A tryptophan on one helix of the target lay in the middle of the binding site, with an arginine, a glutamate and a tyrosine close by. The target was a peptidase C39-like domain-containing protein from a Candidatus Aminicenantes bacterium, or possibly one domain of it. All structures here were predicted, and every verdict on binding was computed from them rather than measured.

Target sequence: MIDDFIPEDNEYYRKFYEKQKKGSCGIACVAVYFHKNIKDVLRVDFPNYKGHMSIRDLHSLLILKYGLQCKWRNNHCKKTINLPPNKSAFARIQWVGKGGKFHGYSSWHEASCNTHFILIDADRFFTNDGGWAEIRWLPEYLEPGYITSYIEVPR

Starting minibinder, 63 residues: MTAEEEIREIARTFRRRLERLAPYLSRGQKFRRRLDLRAALAERFPGSDLPEFIDRVVFRIRV

The binder's second helix ran across the site, setting Phe31, Leu35 and Arg38 against that tryptophan, the target's Trp137, and pairing Arg34 with the target's Glu140. Its third helix also reached Trp137, while its first lay against the target's N-terminal segment. Each step was compared with the baseline, meaning the best design up to that point.

The first step put lysine in place of the binder's Phe59, and predicted affinity was higher. From the third helix, the phenylalanine had rested on the target's Trp137 and Glu140, whereas the lysine found no lasting partner. The gain may have been indirect: the binder's Arg38 traded an approach to the like-charged target Arg136 for a salt bridge with Glu140, although its Arg62 lost one there. Lys59 entered the baseline.

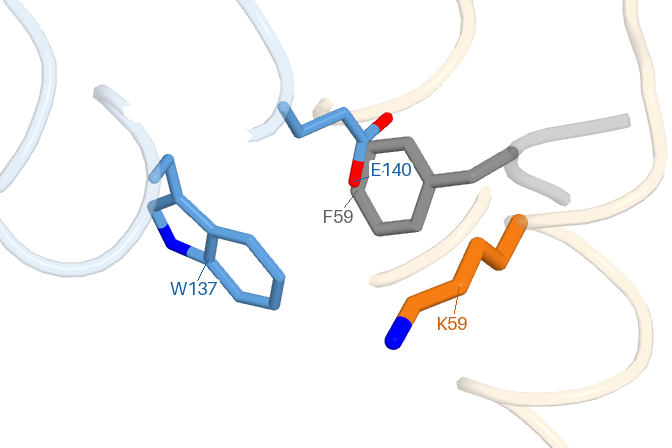
Lysine (orange) in place of the binder's Phe59 (gray), with the target's Trp137 and Glu140 in blue. Throughout, dashed lines are the polar contacts of just the one model drawn; the text goes by what most predictions agree on, which may be fewer bonds.

Aspartate in place of Leu35, phenylalanine in place of Leu37 and glutamine in place of Arg60 were together predicted to weaken binding greatly. The binder could no longer be placed reliably. Only Leu35 had been in steady contact, so a charge against the target's Trp137 ring was a plausible cause, though it was not tested alone. The baseline stood.

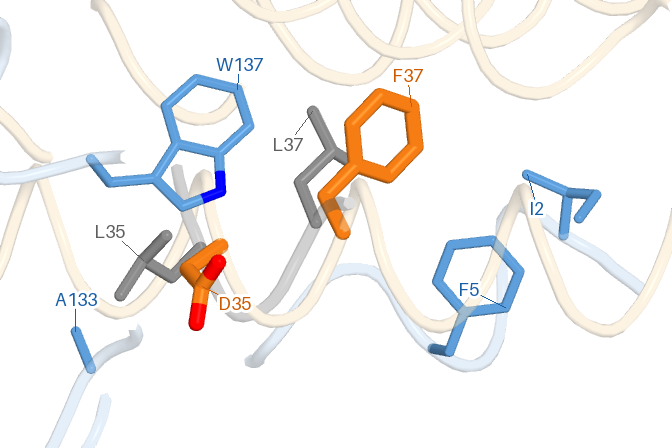
Aspartate in place of Leu35 and phenylalanine in place of Leu37, with the target's Ile2, Phe5, Ala133 and Trp137.

Glutamine in place of Arg38, on the second helix, was computed to be unfavorable. It still lay against the target's Trp137, but a neutral amide could not keep the salt bridge to Glu140. The binder shifted, and new contacts, including a bridge from its Asp55 to the target's Arg136, apparently did not compensate. Arg38 stayed.

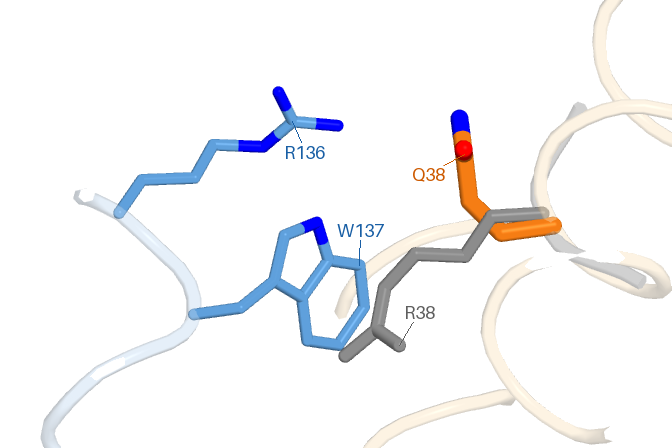
Glutamine in place of Arg38, with the old binder laid onto the new pose beside the target's Arg136 and Trp137.

The next step combined proline in place of Gly28, arginine in place of Leu35 and leucine in place of Arg38. Predicted affinity was far lower, and no trustworthy arrangement of the complex emerged. Gly28 had made a backbone hydrogen bond to the target's Asp129, and proline lacks a backbone NH. The other changes put a charge where leucine had met the target's Trp137 and took away a partner of Glu140. Any of these could have contributed, and none was kept.

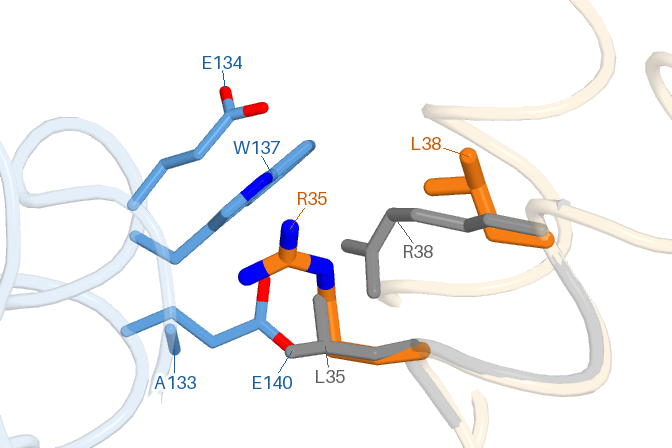
Arginine in place of Leu35 and leucine in place of Arg38, laid onto the earlier pose with the target's Ala133, Glu134, Trp137 and Glu140.

With aspartate in place of Ser26, in the loop before the second helix, predicted affinity was much lower. The serine had hydrogen-bonded to the target's Asp129, and the change left two negative charges side by side, which probably repelled each other in this pose. The binder's Arg38 also lost its salt bridge. The serine was retained.

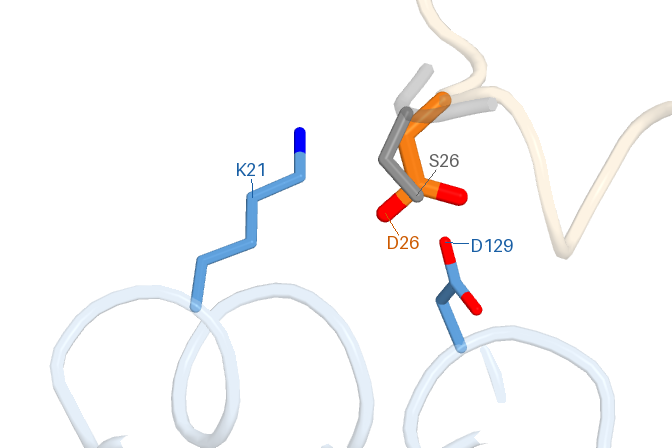
Aspartate in place of Ser26, with the target's Lys21 and Asp129.

Tryptophan in place of Arg32, on the second helix, was predicted to strengthen binding. The arginine had hydrogen-bonded to the backbone of the target's Gly130 and Trp132. The tryptophan covered the target's Arg14 and the whole stretch from Asp129 to Ala133, with hydrogen bonds to Thr127 and Asp129. Glycines leave a backbone exposed, which likely suited a broad, flat ring. The binder shifted, its Asp36 gaining a salt bridge with the target's Arg14 and its Ser26 leaving Asp129. This became the baseline.

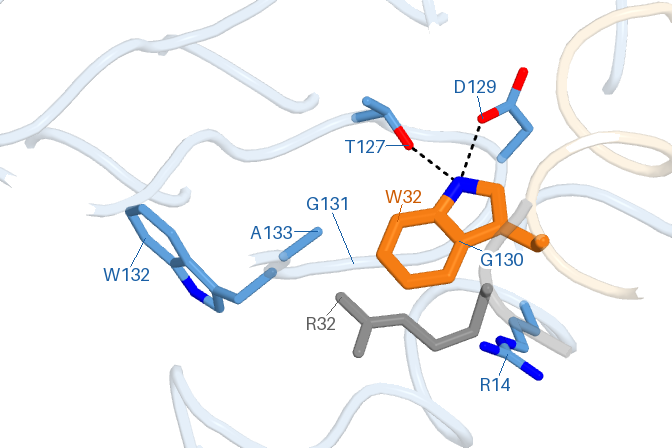
Tryptophan in place of Arg32, with the target's Arg14, Thr127 and Asp129 through Ala133.

Phenylalanine in place of Arg34, on the same helix, was computed to be strongly unfavorable. The arginine's salt bridge to the target's Glu140 vanished, and the ring made no stable contact in return. The binder's Arg38 lost its own bridge too and sat near the target's positive Arg136. Position 34 seemed better suited to a long, charged side chain, and the arginine remained.

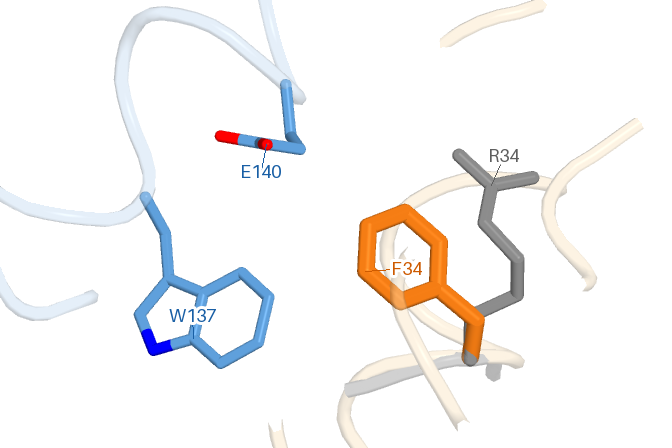
Phenylalanine in place of Arg34, with the target's Trp137 and Glu140.

When methionine was tried in place of Arg38, predicted affinity was lower. Like glutamine, it preserved the contact with the target's Trp137 and gave up the charge pairing with Glu140. The binder's Arg62 picked up a bridge to that glutamate, but nonpolar contact at position 38 was apparently an incomplete substitute for the arginine. The change was dropped.

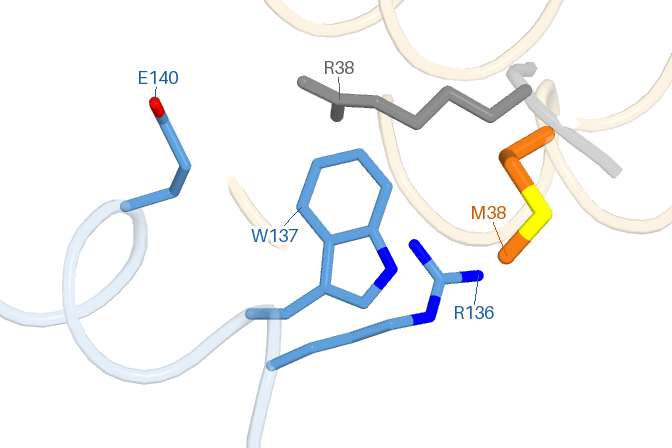
Methionine in place of Arg38, with the target's Arg136, Trp137 and Glu140.

Leucine in place of Arg62, near the binder's C-terminus, left predicted affinity about the same. The arginine had only grazed the target's Glu140, and the leucine had no regular partner. Surprisingly, the binder's Arg34 and Arg38 both lost their bridges to Glu140, a warning against judging a design by salt bridges alone. New contacts from Asp55 to the target's Arg136 and from Val58 to its Trp137 may have offset the loss. The baseline was unchanged.

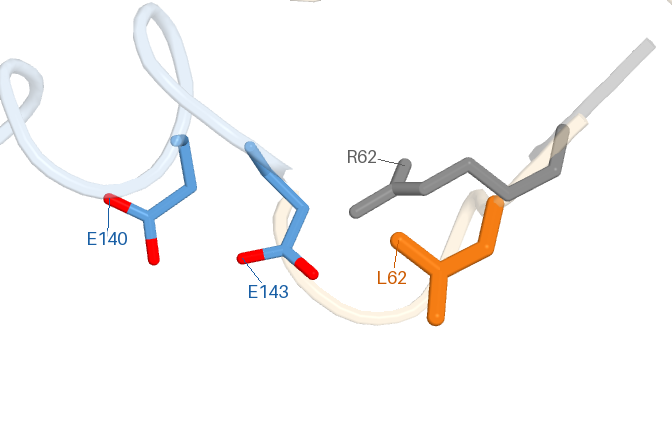
Leucine in place of Arg62, with the target's Glu140 and Glu143.

Threonine in place of Arg38, leucine in place of Lys59 and asparagine in place of Arg62 were jointly predicted to weaken binding sharply. Leu59 reached the target's Trp137, but the short threonine held neither Trp137 nor Glu140, and the faint contacts of Lys59 and Arg62 with Glu140 disappeared. Removing so much positive charge around a glutamate may have been costly, though the changes could not be judged separately. All were discarded.

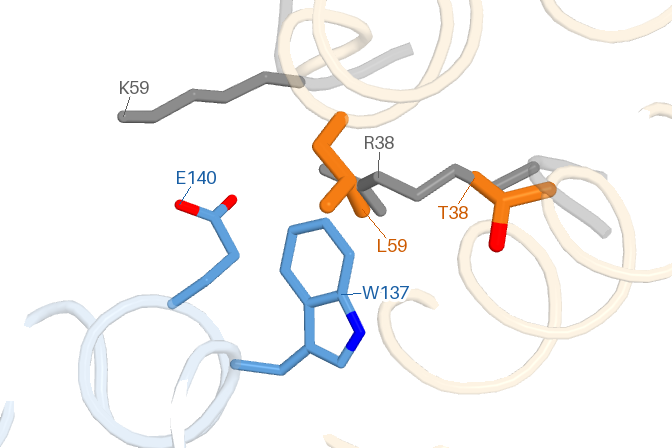
Threonine in place of Arg38 and leucine in place of Lys59, with the target's Trp137 and Glu140.

Tyrosine in place of Arg38 was computed to be roughly neutral. The bridge to the target's Glu140 was lost again, but the tyrosine lay against Trp137 and hydrogen-bonded to Arg136. That polar contact, which glutamine and methionine had not made, perhaps covered the cost. With no clear gain, the baseline kept its arginine.

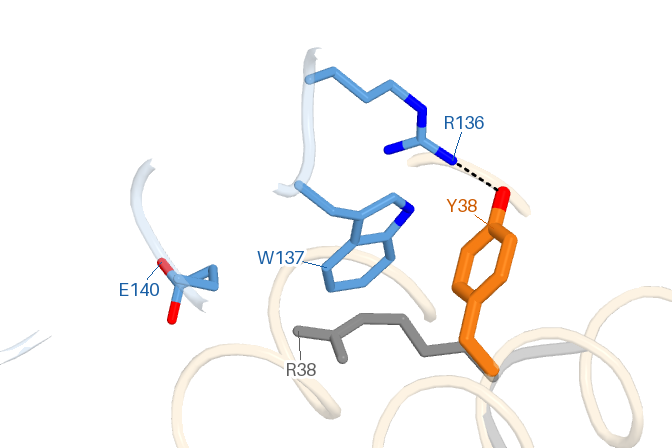
Tyrosine in place of Arg38, with the target's Arg136, Trp137 and Glu140.

Next came tryptophan in place of Tyr24, phenylalanine in place of Leu35 and lysine in place of Arg38, and predicted affinity was lower. The contacts did not explain this well. Lys38 kept the arginine's partners, Phe35 touched the target's Ala133 as well as Trp137, and Trp24, on the first helix, lost only a glancing contact with the target's Lys21. The set was not adopted.

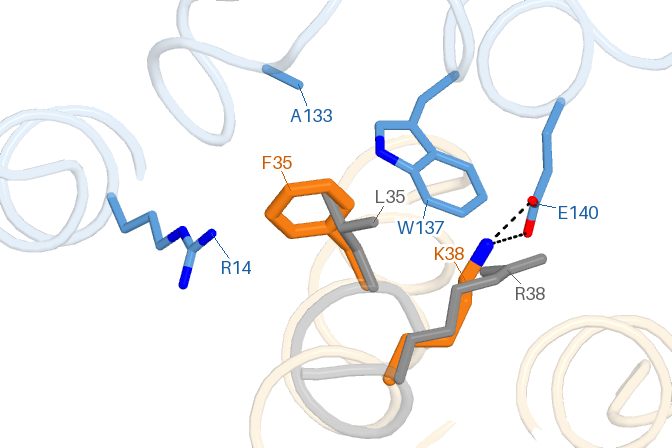
Phenylalanine in place of Leu35 and lysine in place of Arg38, with the target's Arg14, Ala133, Trp137 and Glu140.

Isoleucine in place of Arg27, at the start of the second helix, made little difference to predicted affinity. Both side chains leaned on the target's Trp95, which suggested that the arginine served here through its hydrocarbon stem more than its charge. The baseline stayed as it was.

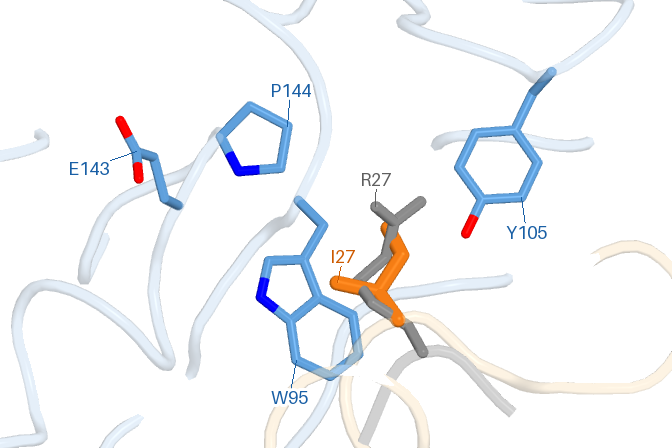
Isoleucine in place of Arg27, with the target's Trp95, Tyr105, Glu143 and Pro144.

A step with asparagine in place of Gly28, tyrosine in place of Phe31 and glutamine in place of Arg62 was computed to be highly unfavorable. The binder had no dependable position on the target. Phe31 had nestled among the target's Phe125, Trp137, Glu140 and Tyr141, while Gly28 and Arg62 had made only marginal contact. A hydroxyl in that pocket or a side chain at position 28 might have caused crowding. None of the changes was carried forward.

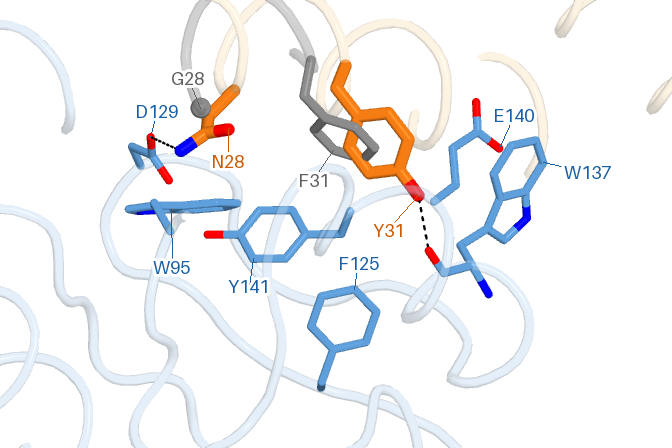
Tyrosine in place of Phe31 and asparagine in place of Gly28, with the target's Trp95, Phe125, Asp129, Trp137, Glu140 and Tyr141.

Alanine in place of Phe31, on its own, was predicted to weaken binding severely. Again the complex could not be modelled with confidence. A methyl group fills little of the space a phenyl ring occupies, so the result implied that the ring anchored the binder among the target's aromatic residues. Phe31 was kept.

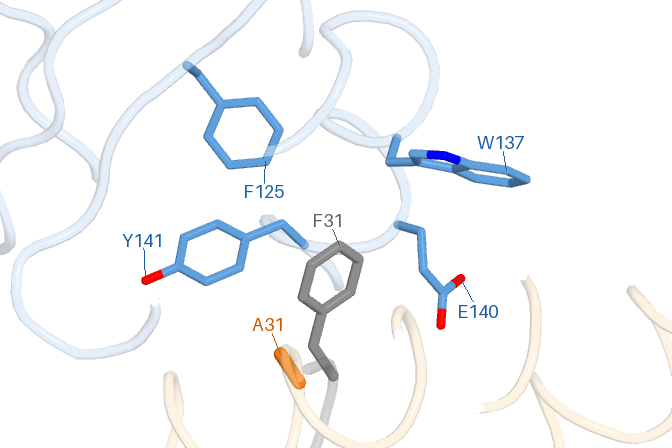
Alanine in place of Phe31, with the target's Phe125, Trp137, Glu140 and Tyr141.

With glycine in place of Arg27, predicted affinity was lower. The contact with the target's Trp95, which isoleucine had preserved, was gone, and glycine may also have loosened the helix. The position seemed to need some bulk, charged or not, and the change was set aside.

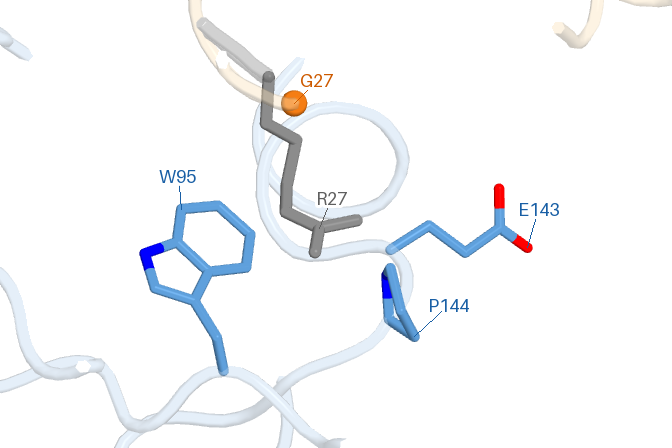
Glycine in place of Arg27, with the target's Trp95, Glu143 and Pro144.

Aspartate in place of Ser26, glutamine in place of Arg38 and aspartate in place of Gly47 were together computed to be favorable. The first two had each lowered predicted affinity before Trp32 shifted the pose. Position 26 now faced the target's Tyr17 instead of Asp129, and the aspartate kept the serine's hydrogen bond to that tyrosine, presumably escaping the earlier repulsion. Gln38 stayed on the target's Trp137 without the bridge to Glu140, and Asp47, in a loop, made no steady contact. Meanwhile the binder's Val58 and Lys59 settled onto Trp137, and its Asp55 paired with the target's Arg136. No single change could be credited, and all three entered the baseline.

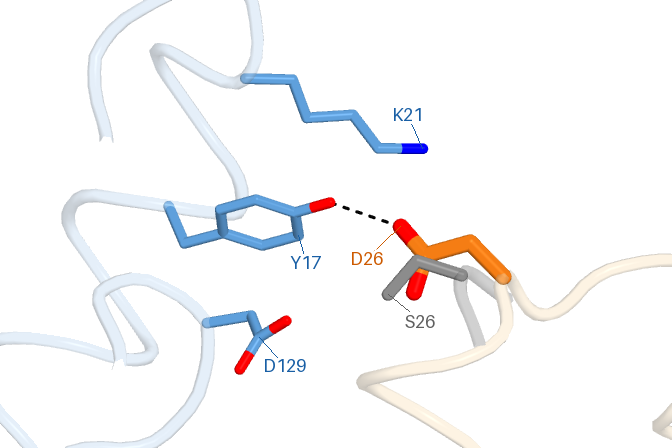
Aspartate in place of Ser26, with the target's Tyr17, Lys21 and Asp129.

Methionine in place of Phe31 gave a far lower predicted affinity. The ring had been seated against the target's Trp137, Glu140 and Tyr141, and without it the binder's placement became uncertain. Methionine is large and nonpolar but flexible, so the pocket probably favored a flat aromatic shape as well as hydrophobicity. The phenylalanine stayed.

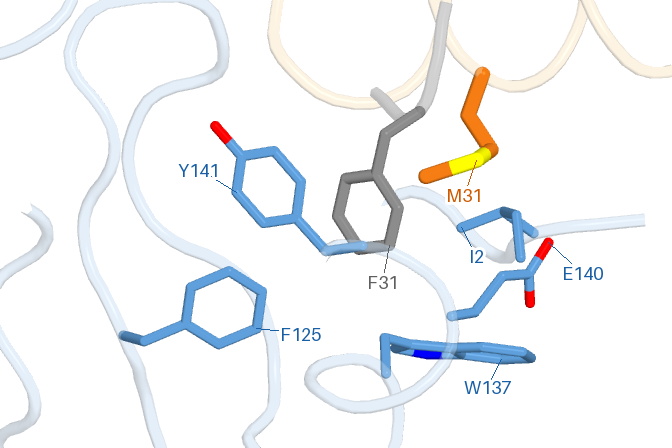
Methionine in place of Phe31, with the target's Ile2, Phe125, Trp137, Glu140 and Tyr141.

Asparagine in place of Asp26, proline in place of Arg27 and glutamate in place of Asp55 were collectively predicted to weaken binding. Each kept its partner on the target: Tyr17 for Asn26, Trp95 for Pro27, and Arg136 and Trp137 for Glu55. However, Asn26 now held Tyr17 by a hydrogen bond alone, and the binder's Trp32 lost touch with the target's Arg14. A looser fit may have been responsible, though it could not be traced to one change. The baseline held.

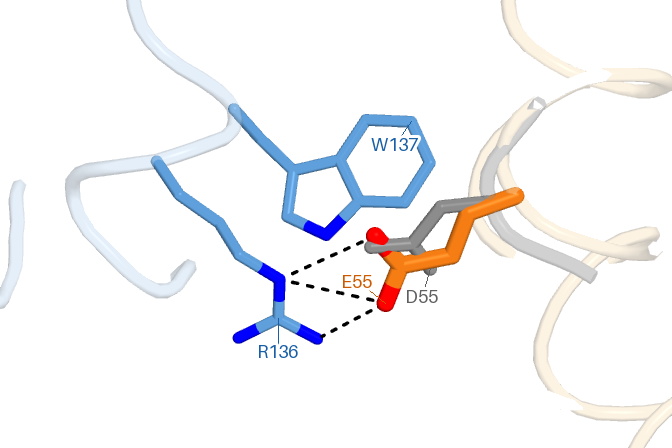
Glutamate in place of Asp55, with the target's Arg136 and Trp137.

The best design overall carried aspartate in place of Ser26, tryptophan in place of Arg32, glutamine in place of Arg38, aspartate in place of Gly47 and lysine in place of Phe59. Its predicted affinity was far higher than that of the starting design, and its interface was modelled with confidence.

Final sequence: MTAEEEIREIARTFRRRLERLAPYLDRGQKFWRRLDLQAALAERFPDSDLPEFIDRVVKRIRV

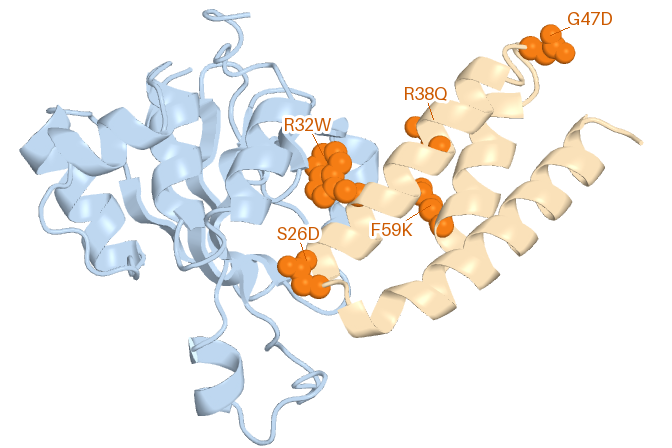
The whole final complex, with the target in pale blue, the binder in pale orange and the side chains that differ from the start as orange spheres.

Against this target, the predictions favored an interface built on aromatic residues of the binder's second helix: phenylalanine at position 31, beside the target's Trp137 and Tyr141, and tryptophan at 32, across the target's Asp129 to Ala133. Around them they favored arginine at 34, facing the target's Glu140, and enough side chain at 27 to reach its Trp95. Leucine at 35 lay on Trp137, and every variant that replaced it fared worse, though always alongside other changes. In the best model, the binder's Asp36 and Asp55 paired with the target's Arg14 and Arg136, and the third helix closed over Trp137.

Other preferences depended on context. At binder position 38, arginine and tyrosine did about equally well, and glutamine appeared in a better design only with other changes. Aspartate at 26 was accommodated beside the target's Tyr17 but not beside its Asp129. The predictions argued against alanine or methionine at 31, phenylalanine at 34 and glycine at 27 and, less certainly, against placing a charge at 35 or stripping several positive residues from around the target's Glu140.